# Reading a Nanobody Interface on Immunity Protein 26

Target, Immunity protein 26: MTEFAFTCTGVRADRFAAGPTLVFRLRITATGDEPVHAMALRCQIRIEPAKRGYENAEAEGLADLFGERSRWGSTLQPVQFAQVSVMVPAFTEETETDLVVPCTYDMDIAATRYFDALTSGEVPLLMLFSGTAFTGAGGFRVEPVPWDREAVFRMPVATWREMVEQHFPGCGWIRLPRDTMDALLAFRSRRALPSWEATVRALLDESGGAPPAPPRRFSLTGITSTTGRTAP

Starting design, a nanobody: QVKLEESGGGLVQAGGSLRLSCAASGRTSDIIAEGWFRQTPGKERELVAAIILELGSTHYADSVKGRFTISRDNAKSTVYLQMNSLKPEDTAVYYCAALRLGGGWQYWGPGTQVTVSS

Predicted complex (target, then binder):
Amino acid sequence: MTEFAFTCTGVRADRFAAGPTLVFRLRITATGDEPVHAMALRCQIRIEPAKRGYENAEAEGLADLFGERSRWGSTLQPVQFAQVSVMVPAFTEETETDLVVPCTYDMDIAATRYFDALTSGEVPLLMLFSGTAFTGAGGFRVEPVPWDREAVFRMPVATWREMVEQHFPGCGWIRLPRDTMDALLAFRSRRALPSWEATVRALLDESGGAPPAPPRRFSLTGITSTTGRTAP
Amino acid sequence: QVKLEESGGGLVQAGGSLRLSCAASGRTSDIIAEGWFRQTPGKERELVAAIILELGSTHYADSVKGRFTISRDNAKSTVYLQMNSLKPEDTAVYYCAALRLGGGWQYWGPGTQVTVSS
């Protein structure tokens, strides 16, 4: 039986992909005398938030995901980032292959908000491997990749930021409940607006444009919003 | 699920040729390899040839190298076994099989008889 080991040796933003894409470089080693004809490899990639420290500004940005810092002992749980598959070509002893991870609408929004909240350092990742290897010097045997094969990797936050800037300069995310999204679609259709940006700008223009300052009441900063809306 | 159906078996004289076909239907998206096995009475099934779908690479039992060729038409979801220079020793029931990611050879056809007369 062939023993396999996996090491992630790097990551890069793929500047030539149609959308935002990370490419992780994976080294695979096989212990045994037999060649590997191919390996159908599956990899789950998880963020392990508890395995790094955070600056105050980062902690503030993570409050929507994990609550206040005092609760992080119970709330900093792993976040699914990606699941990818690759067919690794024939090799003996050792090979390198790329894990191509599209970071599009299919990616977990919690992962996106986590990455966007970070300003520096590295993201602690855990990669969990499974799959099927095709082996045998004089034949063709099917061997499982053992379920407990994993790798750790610390991805620079700068790499995430580079990827985002290449594909979405000056952009952000919003998540809306379905009924709010339906209302927004109806508004867009009634006004024949050509894009979501135009739709949101039309709403902002009708409400007075600028976001209101937060309410202020005691020794805390807060200001009651008074922005009016002209109805169509 | 996946259904596999072989065709093309039969009787042929030694030195002759046959082409086996195996059509796959159903949910084939998880299939990563296809192959041909054969079995003679009283013996275990043996892998004859395999093709890894995404890579197109092929593998053969030593007893058939140079004589048999496995190939696949992806548009038809059909795998073929071209058997040339047939010998009486090639007489067997031939089975098409498909392998899912993370599993073994999970899907099998009913088999087709190939008989090579001397």
């Amino acid at each position: 039986m062939t023993e396999f080991a996996f090491t992630c040796t790097g990551v890069r933003a793929d500047r030539f992909a149609a959308g935002p894409t990370l490419v992780f470089r994976l080294r695979i080693t096989a212990t045994g005398d037999e060649p590997v004809h191919a390996m159908a490899l599956r990899c789950q990639i998880r963020i392990e938030p508890a395995k790094r420290g955070y600056e105050n500004a980062e902690a503030e940005g993570l409050a929507d995901l994990f609550g206040e810092r005092s609760r992080w002992g119970s709330t900093l749980q792993p976040v699914q980032f990606a699941q990818v598959s690759v067919m690794v070509p024939a090799f003996t002893e050792e090979t390198e292959t790329d894990l191509v991870v599209p970071c599009t609408y299919d990616m977990d929004i919690a992962a996106t908000r986590y990455f966007d909240a970070l300003t520096s350092g590295e993201v602690p990742l855990l990669m969990l491997f499974s799959g099927t290897a095709f082996t045998g010097a004089g034949g063709f045997r099917v061997e499982p990749v053992p379920w407990d094969r994993e790798a750790v990797f610390r991805m620079p936050v700068a790499t995430w930021r580079e990827m985002v800037e290449q594909h979405f300069p000056g952009c952000g995310w919003i998540r809306l409940p379905r009924d709010t999204m339906d209302a927004l679609l109806a508004f867009r259709s009634r006004r024949a607006l050509p894009s979501w940006e135009a739709t949101v700008r039309a709403l902002l223009d009708e409400s007075g444009g600028a976001p209101p300052a937060p309410p202020r009441r005691f020794s805390l900063t807060g200001i009651t919003s008074t922005t009016g809306r002209t109805a169509p | 699920q996946v259904k596999l159906e072989e065709s093309g078996g039969g009787l042929v004289q030694a030195g002759g040729s046959l082409r086996l076909s195996c059509a796959a239907s159903g949910r084939t998206s998880d299939i990563i390899a296809e192959g041909w096995f054969r079995q003679t009475p009283g013996k275990e099934r043996e892998l004859v040839a395999a093709i890894i779908l995404e890579l197109g690479s092929t593998h053969y039992a030593d007893s058939v190298k140079g004589r048999f060729t496995i190939s696949r038409d992806n548009a038809k979801s059909t795998v073929y076994l071209q058997m040339n220079s047939l010998k009486p020793e090639d007489t067997a029931v031939y089975y098409c099989a498909a392998l899912r990611l993370g599993g073994g050879w999970q899907y099998w056809g009913p088999g087709t008889q190939v008989t090579v007369s001397s």

Every structure and every binding effect described here is computed; none has been measured.

## CDR1, CDR2 and CDR3 around F134 and M87

Problem: Position 33 of the binder, counting straight along its chain, is a small alanine in CDR1. What happens with the swap A33Y, which puts a large aromatic ring there?

Solution: The variant is predicted to be severely damaging, so the starting design remains the reference. A33 sits against the target's F134, and the model finds no trustworthy placement for Y33. A likely reason is size: the space that holds a methyl group may not admit a tyrosine.

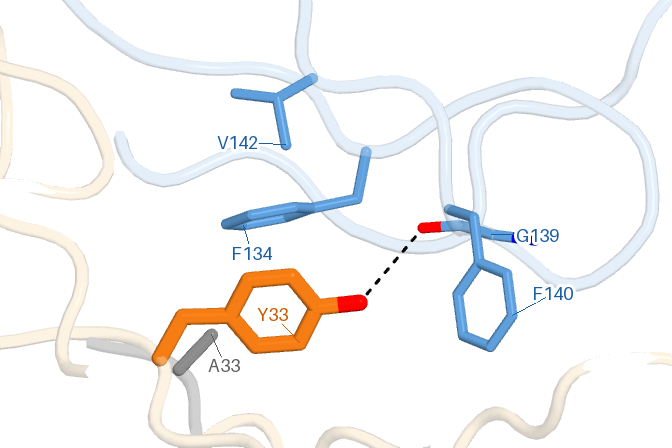
A33Y in close-up, with the old side chain gray, the new one orange and the target's F134, G139, F140 and V142 blue. Dashes in these pictures mark polar contacts in a single prediction; the discussion ignores those that don't recur across predictions.

Problem: In CDR2, I52 is a greasy, branched residue. Can the swap I52D, to a short side chain with a negative charge, work in its place?

Solution: Predicted binding is greatly reduced, and I52 stays. In the reference it touches four target residues, A38, M87, F134 and F140. D52 has no reliable modelled position. These neighbours are mostly hydrophobic, so a charge probably pays a high price for being buried among them.

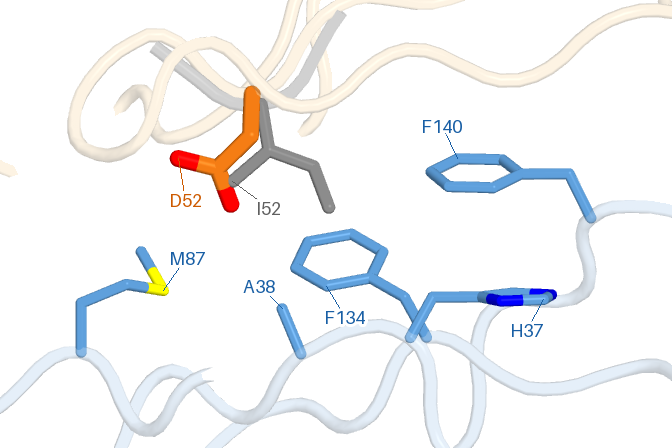
I52D laid onto the earlier design's pose, with the target's H37, A38, M87, F134 and F140.

Problem: L99 lies in CDR3. The swap L99M keeps the side chain hydrophobic but makes it longer and more flexible. Does the interface notice?

Solution: Predicted binding is essentially unchanged, and the reference keeps L99. Both residues contact the target's F134 and V142. The binder's L101 also gains a contact with the target's R42, with no visible benefit. Methionine is probably similar enough in size and greasiness to stand in for leucine.

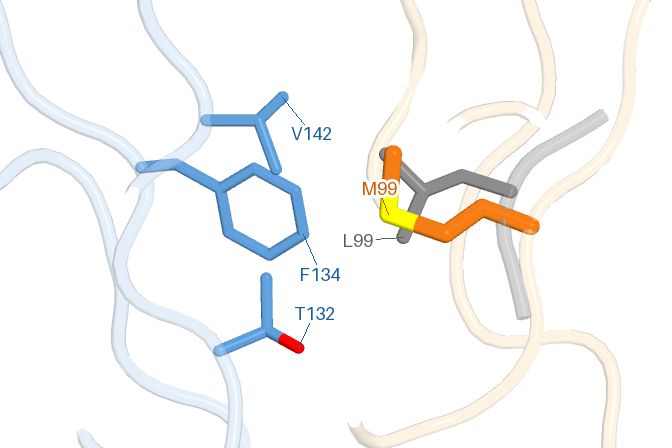
L99M in close-up, with the target's T132, F134 and V142.

Problem: Back in CDR2, L55 is another hydrophobic residue. How does the swap L55H, to a polar ring, fare?

Solution: This variant is predicted to destabilize the complex strongly, so it is set aside. L55 rests on the target's M87, whereas H55 cannot be placed with confidence. Histidine's polarity is a plausible cause, since it suits a methionine surface less well than leucine does.

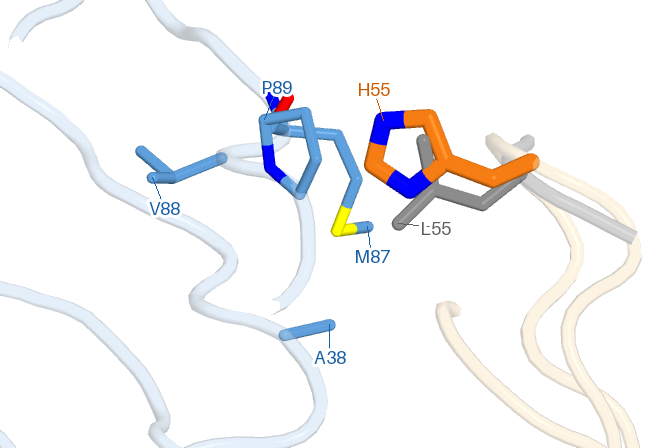
L55H laid onto the earlier design's pose, with the target's A38, M87, V88 and P89.

## The CDR3 tip and position 59

Problem: G102, in CDR3, has no side chain at all. What does the swap G102Y do by adding a large one that is both aromatic and polar?

Solution: The modelled interaction gets stronger, and G102Y is carried into the reference. G102 offers only a backbone hydrogen bond to the target's T132. Y102 instead hydrogen-bonds with S130 and rests against it, while the backbone of the neighbouring L101 takes up a bond to T132. I32 also reaches the target's A40. The gain probably comes from giving this position a side chain that can touch the target.

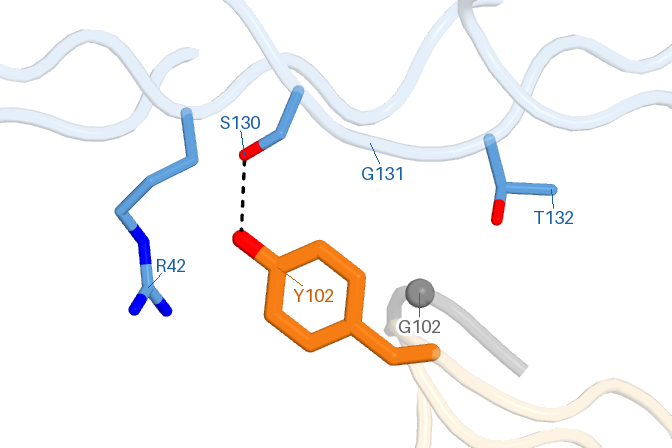
G102Y in close-up, with the target's R42, S130, G131 and T132.

Problem: Next door is G103, also in CDR3. Is the swap G103H, from no side chain to a polar ring, equally welcome?

Solution: It is predicted to be severely damaging, and G103 is retained. Neither G103 nor H103 makes a lasting contact with the target, so the contacts do not explain the loss.

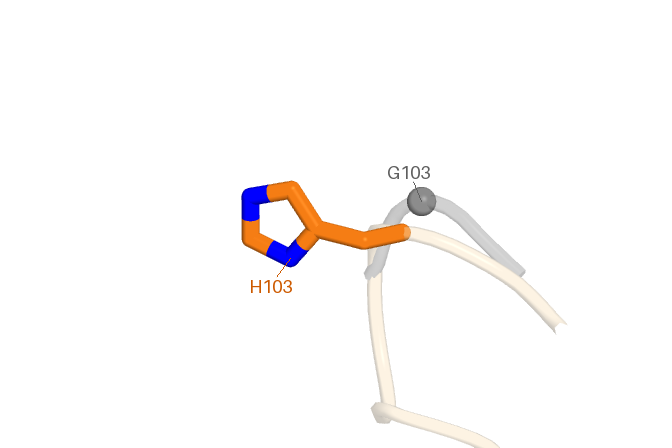
G103H in close-up, with no target residue near enough to be drawn.

Problem: H59 sits at the far end of CDR2. What if the swap H59L trades its polar ring for a purely hydrophobic side chain?

Solution: This variant is predicted to be advantageous and becomes the reference. H59 touches only F140 of the target, but L59 reaches H37, F134 and F140. Elsewhere on the binder, D62 gains G138 and Y102 gains R42, while I52 gives up F140. Leucine's greasy character probably suits the two phenylalanines better.

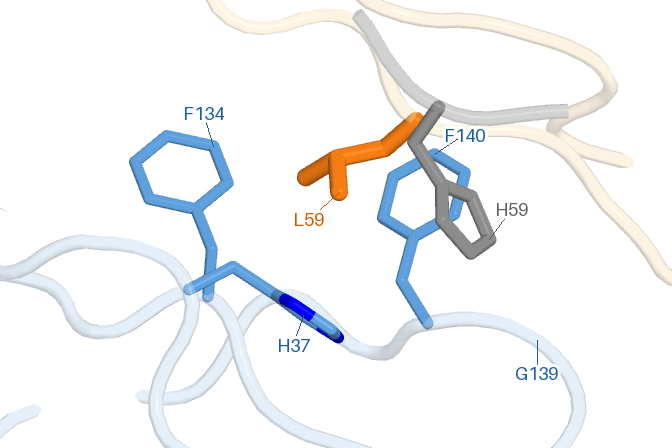
H59L in close-up, with the target's H37, F134, G139 and F140.

Problem: The swap G103H can now be put to a reference that carries L59. Does the changed background alter the answer?

Solution: Here predicted binding is about the same as the reference, which keeps G103. As before, neither residue holds a steady contact with the target. The effect of H103 therefore seems to depend on its surroundings, but the contacts give no reason.

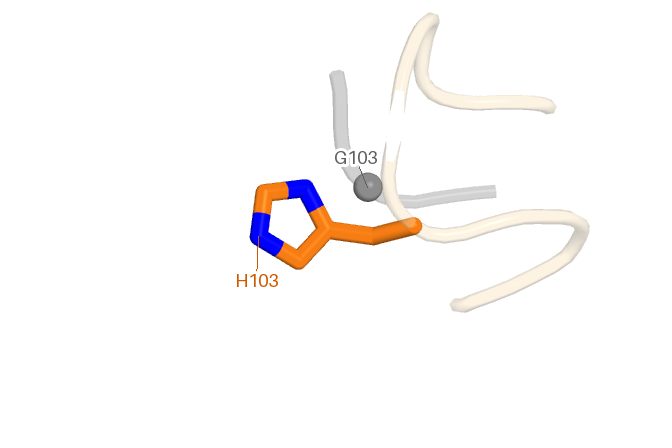
G103H in close-up in the design carrying L59, with no target residue near enough to be drawn.

## The CDR3 base and the end of CDR2

Problem: Methionine is one replacement for L99. What about the swap L99F, which is also hydrophobic but brings a rigid aromatic ring?

Solution: Predicted binding falls sharply, and L99 stays. F99 keeps F134 and V142 and even adds the target's T132. Around it, I52 gains A38 and L55 gains P89, but I32 loses T132, L59 loses F134 and D62 loses G138. The bulkier ring may be pushing its neighbours out of good positions, which would fit the easy acceptance of slimmer methionine.

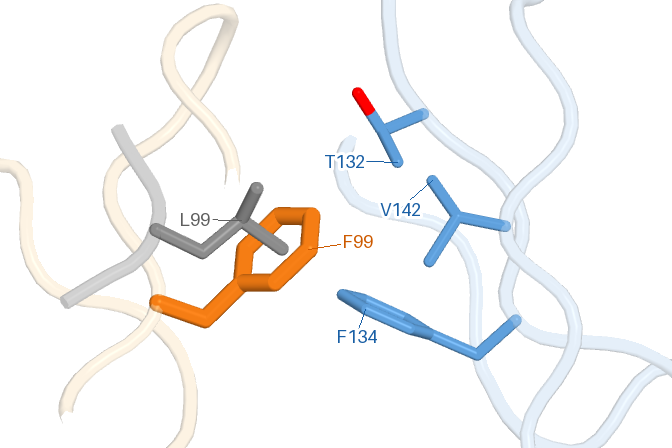
L99F in close-up, with the target's T132, F134 and V142.

Problem: L59 is hydrophobic, and so is valine, which is only slightly smaller. Is the swap L59V a harmless trim?

Solution: No: it is predicted to weaken binding greatly, and L59 remains. V59 still touches the target's H37 and F140 but no longer F134, although I52 picks up A38. The shorter side chain probably cannot fill the space that leucine does.

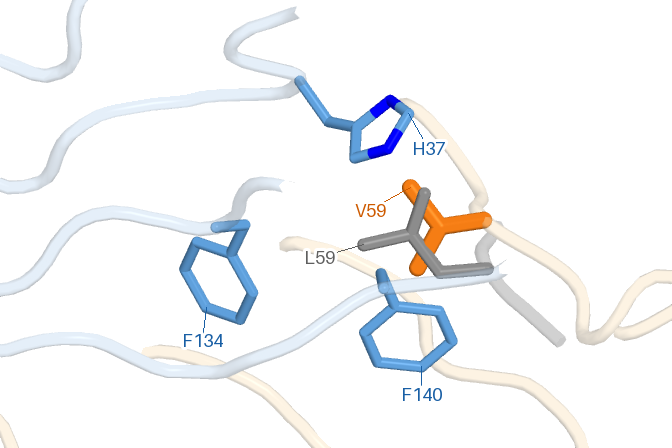
L59V in close-up, with the target's H37, F134 and F140.

Problem: Threonine is close to valine in size but carries a hydroxyl group. What does the swap L59T do?

Solution: The complex is predicted to be strongly destabilized, and the reference does not change. L59's contacts with H37, F134 and F140 of the target have no dependable replacement, because T59 has no settled position in the model. Threonine is both shorter and more polar than leucine, and either trait could hurt here.

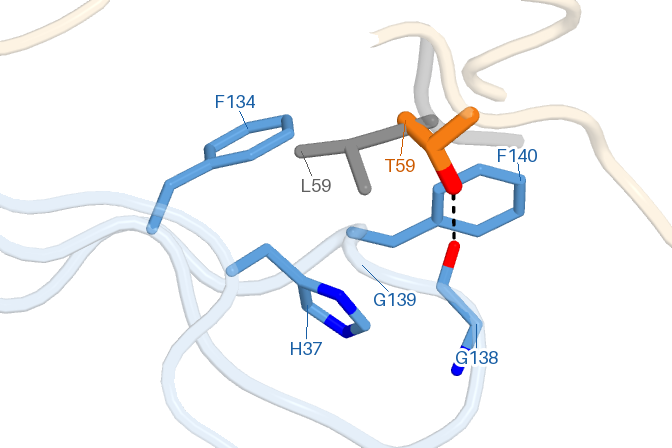
L59T in close-up, with the target's H37, F134, G138, G139 and F140.

## The CDR3 tip, with CDR1 and the heart of CDR2

Problem: Y102 can be replaced by a smaller, branched and wholly hydrophobic residue. Does the swap Y102I give up too much?

Solution: It is predicted to strengthen binding, and I102 enters the reference. In the preceding reference Y102 touches only the target's R42, while I102 meets R42, S130 and G131. A compact hydrophobic side chain may simply fit more closely against this patch.

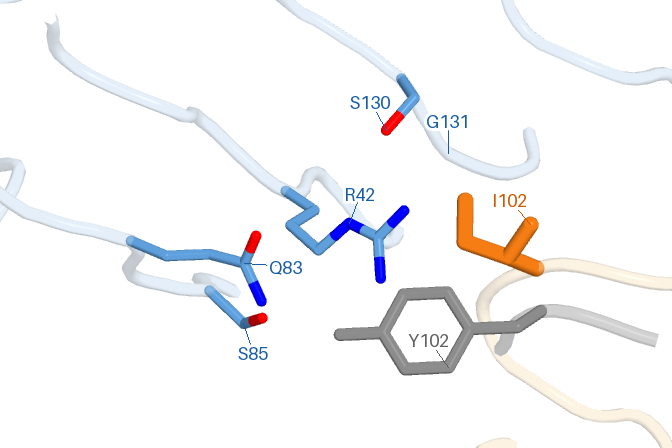
Y102I in close-up, with the target's R42, Q83, S85, S130 and G131.

Problem: Isoleucine and leucine contain the same atoms, branched differently. In CDR1, does the swap I32L matter?

Solution: It does: the modelled interaction gets weaker, and I32 is kept. I32 contacts A40, M87, T132 and F134 of the target, and L32 retains all but M87. The change of branching point probably costs that contact.

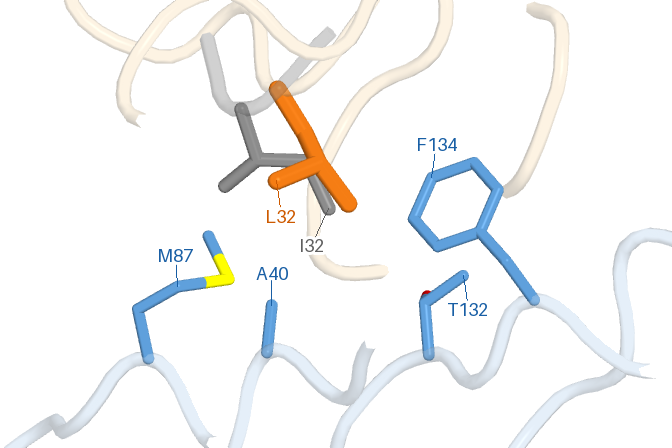
I32L in close-up, with the target's A40, M87, T132 and F134.

Problem: A50, in CDR2, is small. Does the swap A50L, which adds hydrophobic bulk, buy anything?

Solution: The larger residue is predicted to be tolerated, with no real change in binding, so A50 stays. A50 touches the target's F140, and L50 touches F134 as well. There is evidently room for the leucine, but the contacts do not show why the extra one brings no gain.

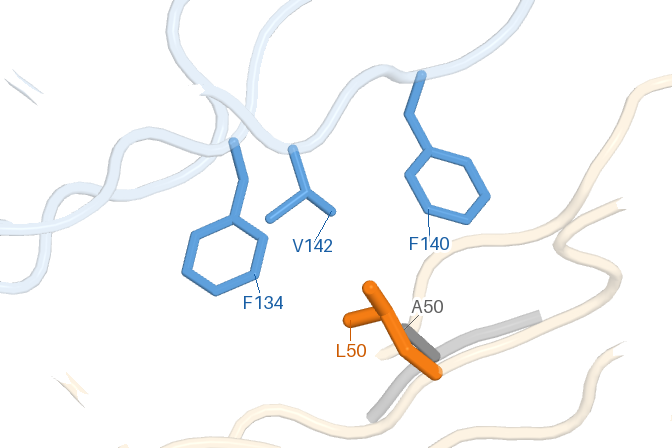
A50L in close-up, with the target's F134, F140 and V142.

Problem: Aspartate is one test of I52. Does the swap I52Y, to a large aromatic residue with a hydroxyl group, do any better?

Solution: This variant too is predicted to be severely damaging, and I52 holds its place. I52 now lies against the target's M87 and F134, while Y52 has no position the model can support. Tyrosine is probably too large for a site shaped around isoleucine.

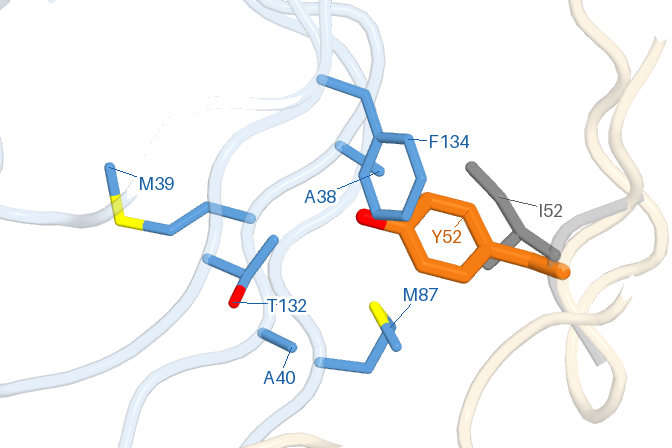
I52Y laid onto the earlier design's pose, with the target's A38, M39, A40, M87, T132 and F134.

Problem: How much does the side chain at position 102 contribute now? The swap I102G removes it.

Solution: Predicted binding is reduced, and I102 stays in the reference. Its contacts with the target's R42, S130 and G131 vanish, G102 makes no steady ones, and L101 loses its backbone hydrogen bond to T132. Without a side chain, this position probably has too little to hold on with.

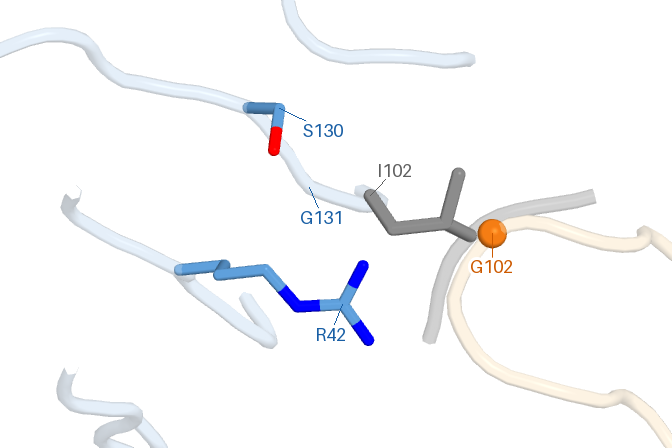
I102G in close-up, with the target's R42, S130 and G131.

## The assembled interface

The best design carries H59L and G102I relative to the start, and its predicted binding is far better: QVKLEESGGGLVQAGGSLRLSCAASGRTSDIIAEGWFRQTPGKERELVAAIILELGSTLYADSVKGRFTISRDNAKSTVYLQMNSLKPEDTAVYYCAALRLIGGWQYWGPGTQVTVSS

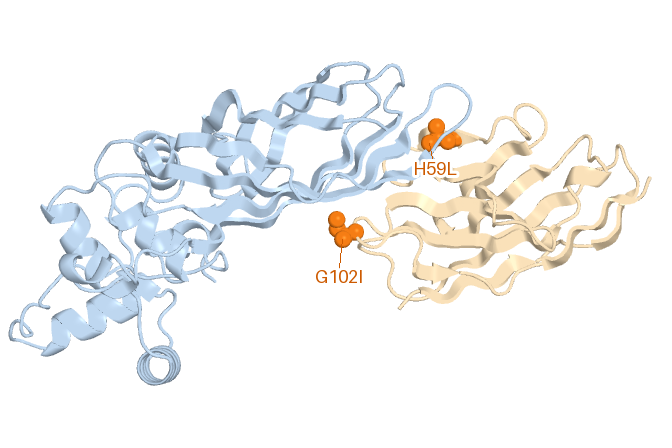
The whole final complex, with the target pale blue, the binder pale orange and the side chains that differ from the start shown as orange spheres.

## What this target wants from a binder

The predictions favor a closely fitted hydrophobic surface against the target's M87, F134, F140 and V142. At position 52 they favor isoleucine over both a charge and a large aromatic ring. Position 55 wants leucine rather than histidine, position 32 prefers isoleucine to leucine, and position 33 should stay small.

Position 59 calls for leucine: histidine is weaker, and valine and threonine are much weaker than leucine. Position 99 accepts leucine or methionine but not phenylalanine. At position 102, facing R42, S130 and G131, isoleucine is favored over tyrosine, and either over glycine. Position 50 takes alanine or leucine equally well.

Some doubt remains. Histidine at 103 is harmful in one background and neutral in another, so glycine is the cautious choice. L47, E54, D62, L101 and W105 also touch the target, but no swap tests them. The main things to avoid are polar or charged groups in the hydrophobic centre, and bulk where the fit is already tight.